The target is 4a-hydroxytetrahydrobiopterin dehydratase from Sphingomonas.

Target sequence: MDIPDGWAASADGKAIDKSFAFADFSEAFGFLTRVAMHAEKIDHHPEFTSVWNKVDFRLTSHDASGVTDRDAALARAIDKLAGQ

Starting nanobody (VHH), numbered sequentially along the chain: EVQLVESGGGLVQPGGSLRLSCAASGFDVRLWTIAWFRQAPGKEREGVSGIDILRGSTYYADSVKGRFTISSDNAKNTVYLQMNSLRPEDTAVYYCAREYLFARNFGDESEYDYWGKGTLVTVSS

Folding the sequences together gives this model.
């Protein structure tokens, strides 16, 4: 399982986290919307926090009580959608 | 990887000046609040100054107003702290830090999640 650059393990090791920043709320929300559509398509959804121009993600697989290849795949998709 | 590297510390006489640098990598300093904190021996770490470039906001602790100036060079992705009229009580390890998501109080260290290793400033009489 290859975790993409910039994603960090949570304190308990059961999730991976990454924050993203944009020029304004519109850009951040548009990015989040595209992530949401992808997450729904693959039936794997992140936890997220959105504050103005920032979005923080937490990825985990609840059925596995930890990080799996599905989380890594979603992380790569999020990175791609952010403009890499 | 998010990194913050401080430099520019050293030994200086009272009344002297130093410029500290906080070189950032892995993120754009224009999009995140960056702040300077300091910790003197036997004291708690305290906020010194902060800058939010996107909103055009700056913060200074009362103890440094008029003597310290925070600025940035966006092309170098670096934030500076110009320290003038230095006093022995300014002796401390100085840290730069990046806000978690949105710092409401620039001087509250709990709102920052990435920290440099610090640079020592000694103002000796």
């Amino acid at each position: 399982m290859d975790i993409p650059d910039g994603w960090a393990a949570s304190a308990d090791g059961k999730a991976i986290d990454k924050s993203f920043a944009f020029a304004d709320f519109s850009e951040a929300f548009g990015f989040l919307t595209r992530v949401a559509m992808h997450a729904e398509k693959i039936d794997h959804h992140p936890e997220f926090t959105s504050v103005w121009n920032k979005v923080d993600f937490r990825l985990t697989s609840h059925d596995a009580s930890g990080v799996t290849d599905r989380d890594a795949a979603l992380a790569r998709a999020i990175d791609k959608l952010a403009g890499q | 990887e998010v990194q913050l590297v401080e430099s520019g510390g050293g030994l200086v006489q009272p009344g002297g000046s130093l410029r500290l640098s906080c070189a950032a990598s892995g993120f754009d300093v224009r999009l995140w609040t960056i702040a300077w904190f300091r910790q003197a021996p036997g004291k708690e770490r305290e906020g010194v100054s902060g800058i939010d470039i996107l909103r055009g906001s700056t913060y200074y602790a009362d103890s440094v107003k008029g003597r310290f100036t925070i600025s940035s060079d966006n092309a170098k992705n670096t934030v500076y702290l110009q320290m003038n009229s230095l006093r022995p009580e300014d002796t401390a390890v100085y840290y730069c830090a990046r806000e978690y998501l949105f710092a409401r109080n620039f001087g509250d260290e709990s709102e920052y999640d990435y920290w440099g290793k610090g640079t020592l400033v000694t103002v000796s009489s």

All structures and binding outcomes here are computed predictions rather than experimental measurements.

Round 1 makes Y100T in the binder's CDR3, which is predicted to weaken binding sharply. In the parent, the best design so far, Tyr100 lies against target Asp56 and hydrogen-bonds to it. With threonine, the model cannot place the binder reliably. Threonine keeps a hydroxyl but is probably too short to deliver it to that strand residue.

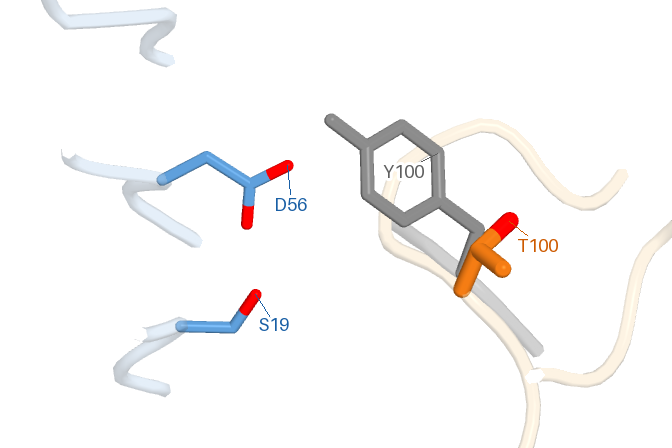
Y100T near target Ser19 and Asp56, with the old side chain gray, the new one orange and target residues blue. Only one of the repeated predictions is pictured each time, with dashes for its possible hydrogen bonds; the discussion ignores those that don't recur across predictions.

L31V/L54F/Y100L, in round 2, ranks far lower and yields no dependable binding mode. The parent's Leu31 in CDR1 rests on target Ala21, and its Leu54 in CDR2 meets target Ala23 and Trp52. Both positions change size, while Leu100 cannot make tyrosine's hydrogen bond. Any of these could contribute.

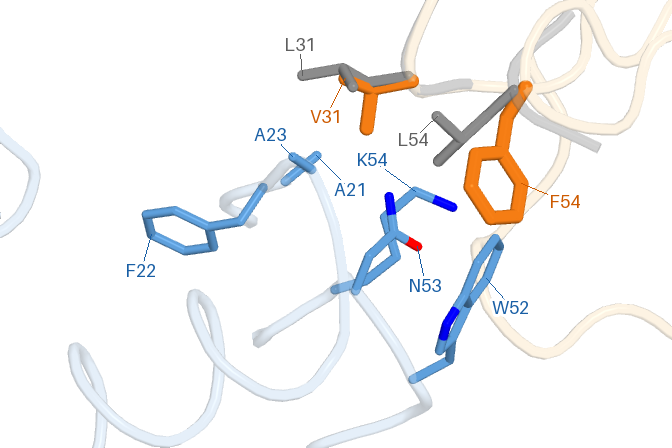
L31V and L54F, overlaid on the parent's pose, near target Ala21, Ala23 and Trp52.

Round 3 brings L54T/Y100F, a predicted loss. The smaller binder Thr54 still reaches target Trp52 but lets go of Ala23. Binder Phe100 only grazes target Ser19 and Asp56 and has no hydroxyl to offer the carboxylate. Both sites give something up, so the cost cannot be assigned to one.

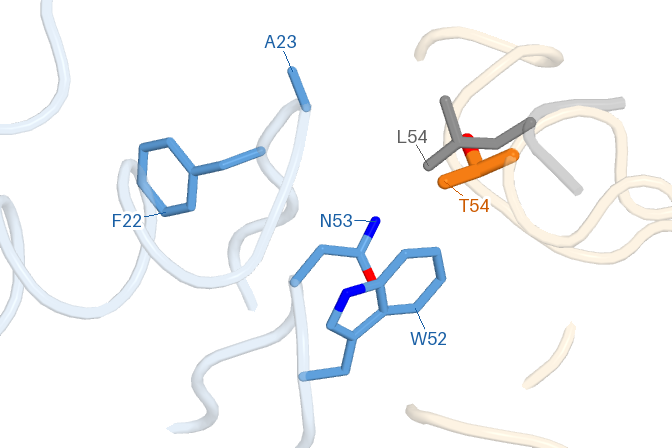
L54T beside target Phe22, Ala23, Trp52 and Asn53.

In round 4, L54I/D113R is predicted to improve binding and becomes the parent. Binder Ile54 keeps leucine's nonpolar contacts with target Ala23 and Trp52, and Trp32 in CDR1 gains a contact with target Phe20. CDR3 position 113 has no lasting hold on the target as either aspartate or arginine. A subtly better fit or the charge reversal might help, but the contacts do not settle which.

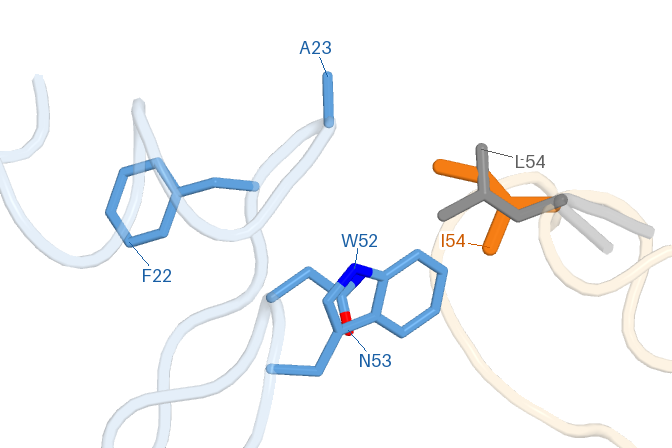
L54I with target Phe22, Ala23, Trp52 and Asn53.

Round 5 tests L31F/W32Y, and the design ranks much lower, with its placement uncertain. The parent's Leu31 touches target Ala21 and makes a backbone hydrogen bond to target Lys54. Its Trp32 spreads over target Ser19, Phe20, Ala21 and Lys54. Tyrosine's smaller ring may cover that surface poorly, or phenylalanine may sit awkwardly next door.

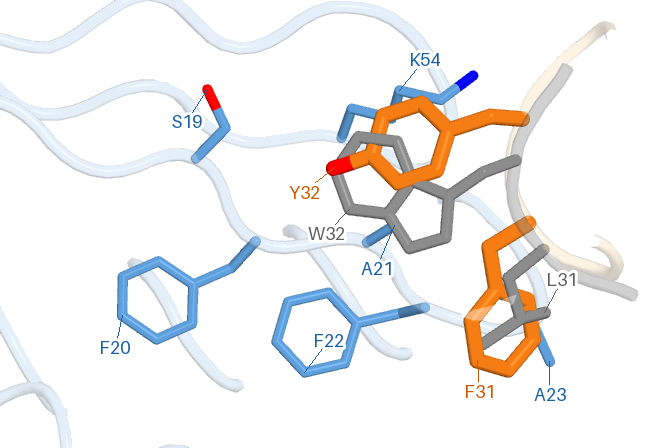
L31F and W32Y along target Ser19 to Ala23 and Lys54.

L31G alone, in round 6, is a large predicted loss. No convincing complex forms once the binder side chain against target Ala21 is gone. Glycine could still make the backbone bond to target Lys54, so the likelier causes are lost nonpolar contact and a more flexible CDR1.

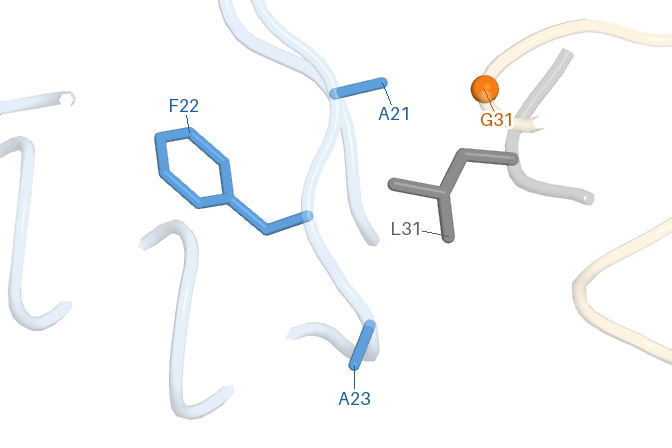
L31G beside target Ala21, Phe22 and Ala23.

Round 7, I54L/L101G, is predicted to destabilize the complex severely, and the binder finds no settled position. In CDR3, the parent's Leu101 lies across target Thr49, Lys54 and Asp56, with a backbone hydrogen bond to that lysine. Glycine strips away the side chain. Since the starting design docks with leucine at binder position 54, L101G is the stronger suspect.

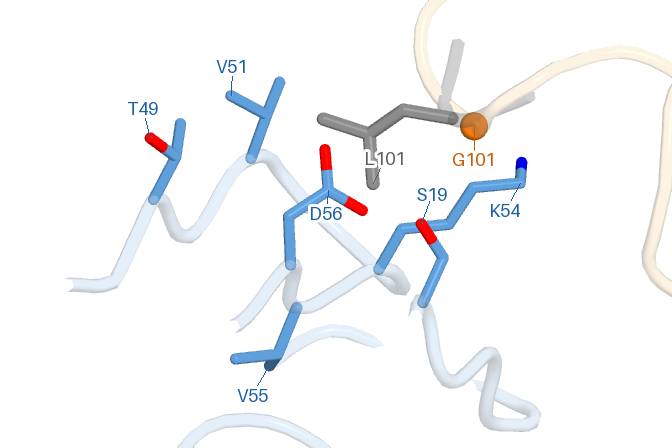
L101G over target Thr49, Val51, Lys54 and Asp56.

With R55Y/F102Y/R104K, round 8 ranks far below the parent and gives no trustworthy pose. Before the edits, binder Arg55 in CDR2 leans on target Trp52. In CDR3, Phe102 covers target Val51 and Trp52, and Arg104 just brushes Val51. An added hydroxyl may suit that nonpolar patch poorly, and arginine may lie against the indole better than tyrosine, but neither idea is tested alone.

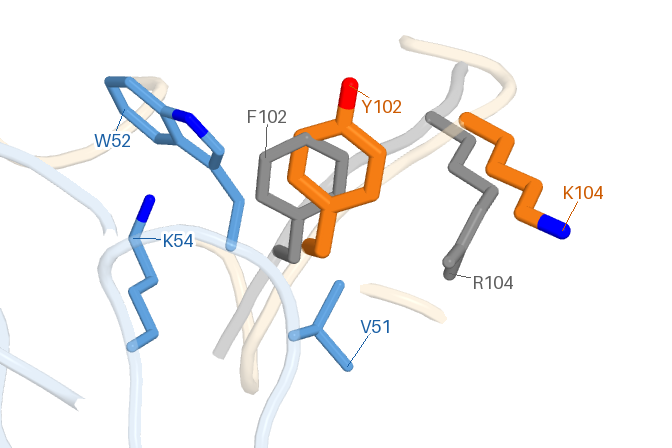
F102Y and R104K near target Val51, Trp52 and Lys54.

Round 9 combines R55K/L101D/F102Y and is predicted to impair binding heavily, leaving the docking unresolved. Aspartate at binder position 101 would put a negative charge where leucine touches target Asp56, a plausible source of repulsion. The other edits alter both Arg55 and Phe102, which contact target Trp52 in the parent, so they may share the blame.

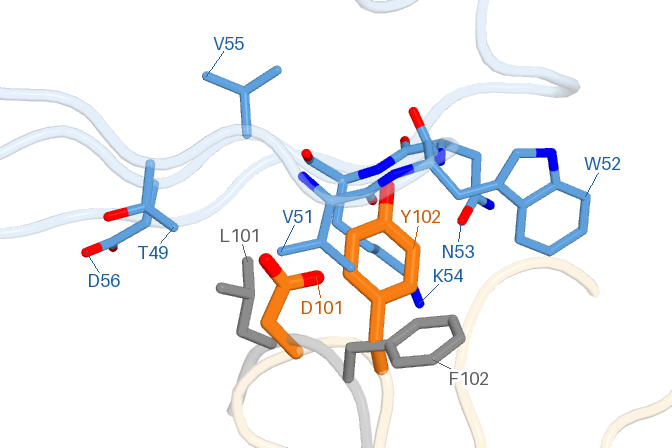
L101D and F102Y, overlaid on the parent's pose, near target Val51, Trp52, Lys54 and Asp56.

L31M/Y100H/F102L ranks lower in round 10. Binder Met31 keeps target Ala21 and the backbone bond to Lys54 and adds Phe22, while the unedited Leu101 picks up target Val51. However, binder Leu102 holds target Val51 without reaching Trp52, and His100 fails to maintain tyrosine's contacts and hydrogen bonds with target Ser19 and Asp56. The CDR3 losses appear to outweigh the additions.

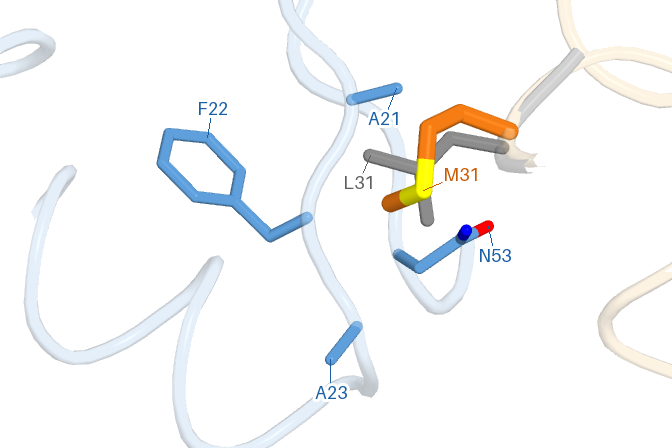
L31M beside target Ala21, Phe22, Ala23 and Asn53.

Round 11 makes R98G/Y100K/L101I, a steep predicted loss with no reliable docking. The parent's Arg98 only skims target Ser19, but glycine there could loosen the base of CDR3. Branched Ile101 could disturb the binder's backbone bond to target Lys54. Lys100 gives up tyrosine's ring and hydroxyl, yet its charge could complement target Asp56, so this combination says little about lysine itself.

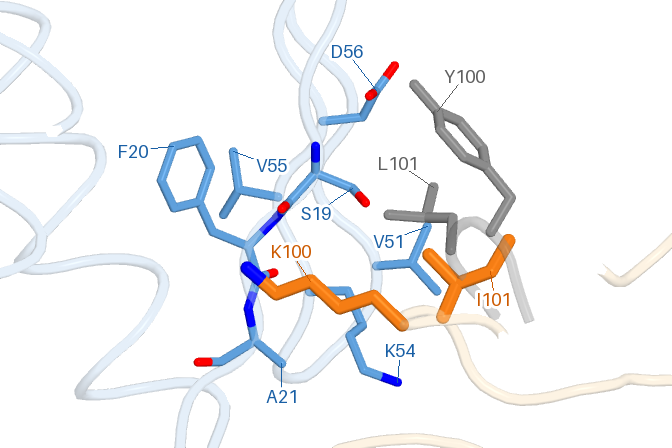
L101I and Y100K, overlaid on the parent's pose, near target Ser19, Lys54 and Asp56.

In round 12, L31G/Y100G is predicted to weaken binding greatly, and the binder's position is again unclear. The edits remove the side chain resting on target Ala21 and the one engaging target Ser19 and Asp56. L31G is very costly alone, so the share due to Y100G is unknown.

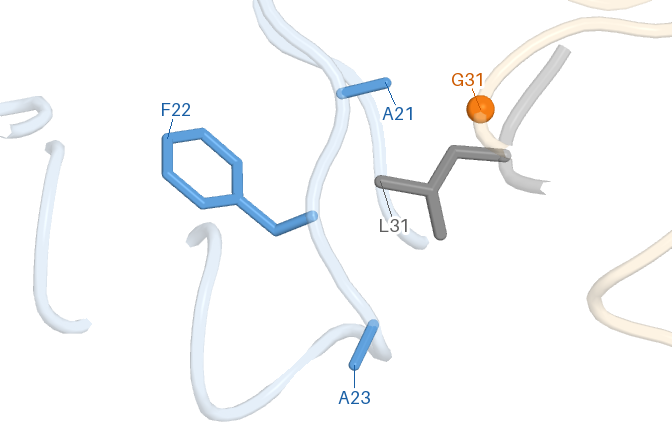
L31G with target Ala21, Phe22 and Ala23.

Round 13 introduces I53V/L101F/F102I, which is predicted to stabilize the complex and is carried forward. Binder Phe101 keeps leucine's contacts and backbone bond and extends to target Ser19, Val51 and Val55. Its broad ring seems well suited to lying across these strands. Binder Ile102 retains target Val51 but loses Trp52, and CDR2 position 53 makes no consistent contact before or after. Elsewhere, binder Leu31 gains target Phe22 and Tyr100 gains a hydrogen bond to target Ser19. Phe101 is the likeliest contributor, though it is not isolated.

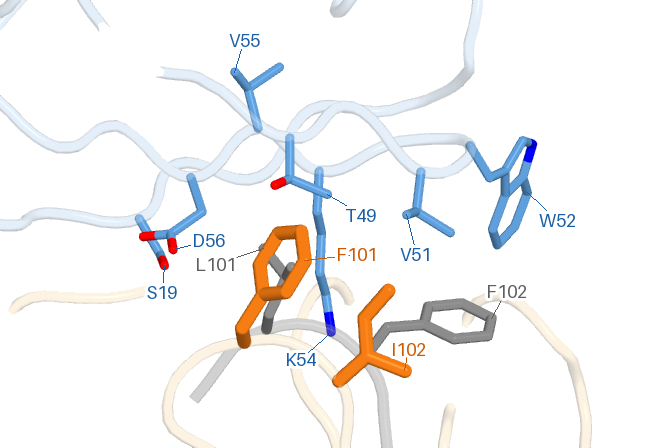
L101F and F102I against target Ser19, Thr49, Val51, Trp52 and Lys54 to Asp56.

I54L/F101L restores both leucines in round 14 and ranks lower. Binder Leu101 keeps the backbone bond but touches only target Lys54 and Asp56, and binder Leu54 sits loosely by target Ala23, Trp52 and their neighbors. Binder Tyr100 loses its hydrogen bond to target Ser19, although Ile102 gains contact with target Lys54. This supports the parent's pair of residues without separating their effects.

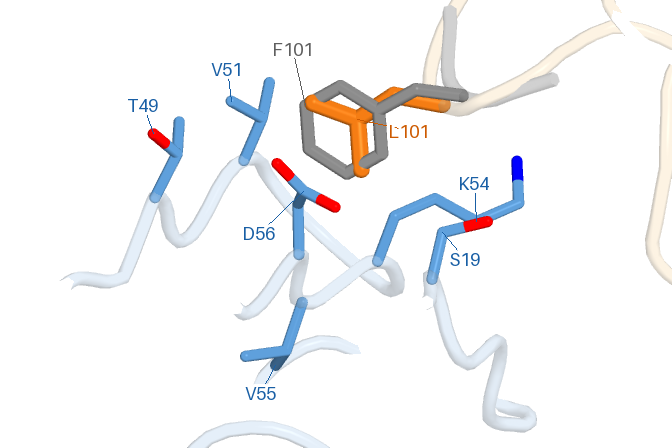
F101L over target Ser19, Thr49, Val51 and Lys54 to Asp56.

Round 15, L31Y/F101D, is predicted to impair binding drastically and produces no credible pose. The binder's broad Phe101 ring gives way to a short carboxylate, which would cover less surface and may repel target Asp56. Binder Tyr31 may also be too bulky for leucine's place against target Ala21 and Phe22.

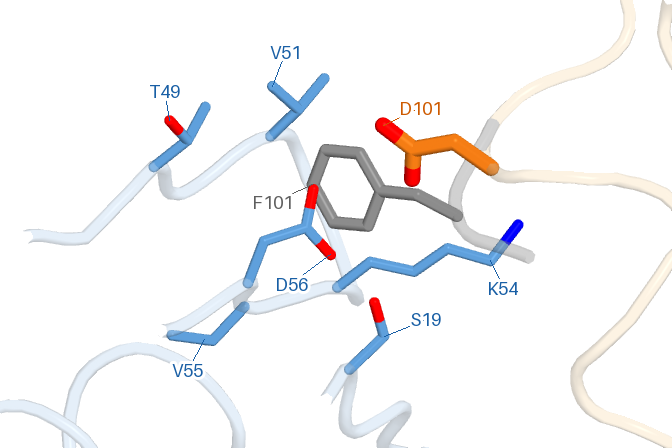
F101D facing target Ser19, Thr49, Val51 and Lys54 to Asp56.

For L31I/W32Y/R55E in round 16, the result is a major predicted loss, with no well-defined complex. The edits reshape the CDR1 pair that covers target Ser19 through Phe22. They also replace binder Arg55 with glutamate, whose negative charge is generally a poorer partner for an aromatic face like that of target Trp52.

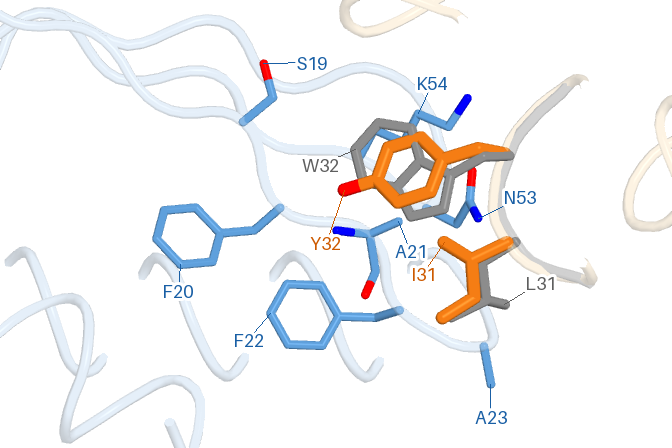
L31I and W32Y, overlaid on the parent's pose, along target Ser19 to Ala23 and Lys54.

Round 17 applies L31F/W32Y/Y100N and ranks far lower, without a dependable placement. It repeats the CDR1 pair from round 5, which may be enough to explain the drop. Binder Asn100 is polar but probably too short to reproduce tyrosine's hydrogen bonds to target Ser19 and Asp56.

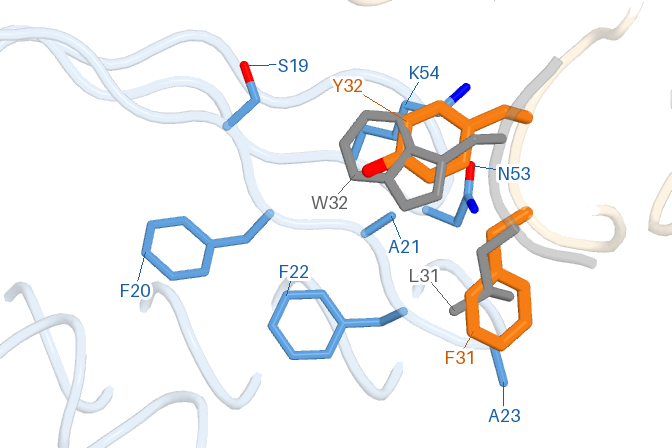
L31F and W32Y near target Ser19 to Ala23, Asn53 and Lys54.

Y100R, in round 18, is predicted to strengthen binding and is kept. Where tyrosine hydrogen-bonds to target Ser19 and Asp56, binder Arg100 forms salt bridges with target Asp17 and Asp56 and a backbone hydrogen bond to Ser19. Binder Arg113, carried since round 4, now also pairs with target Asp17. The gain belongs to this single edit, probably because arginine's long reach and spread-out positive charge suit the two carboxylates.

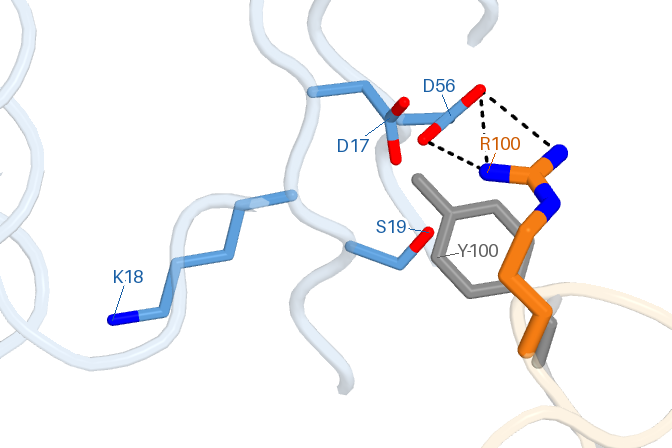
Y100R with target Asp17, Lys18, Ser19 and Asp56.

The best design overall carries I53V/L54I/Y100R/L101F/F102I/D113R. It ranks far higher than the start, and its interface is modelled with confidence.

Final sequence: EVQLVESGGGLVQPGGSLRLSCAASGFDVRLWTIAWFRQAPGKEREGVSGIDVIRGSTYYADSVKGRFTISSDNAKNTVYLQMNSLRPEDTAVYYCARERFIARNFGDESEYRYWGKGTLVTVSS

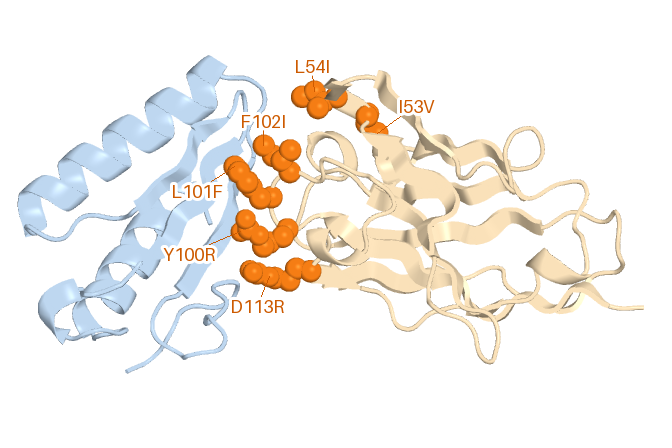
The whole final complex, with the target pale blue, the binder pale orange and side chains that differ from the start as orange spheres.

Against this target, the predictions favor a binder that covers the exposed strands with large nonpolar side chains and matches the charges around them. Binder position 101 does best as phenylalanine, spanning target Ser19, Thr49, Val51 and Lys54 to Asp56 while its backbone bonds to Lys54. Position 100 favors arginine for target Asp17 and Asp56, ahead of tyrosine. Binder Arg113 adds a salt bridge to target Asp17 and touches Ala8, and the never-edited Glu99 pairs with target Lys54.

In CDR1, the predictions favor leucine at 31 against target Ala21 and Phe22, with tryptophan at 32 over target Ser19 to Ala21 and Lys54. Binder Ile54 and Arg55 attend to target Trp52, and a nonpolar residue at 102 covers target Val51.

The clearest things to avoid are glycine at binder position 31 and threonine at 100, each a large predicted loss alone. Aromatics at 31, tyrosine at 32 or 102, replacements for Arg55, and glycine or aspartate at 101 also appear only in much lower-ranked designs, but always with other edits, so those warnings are less certain.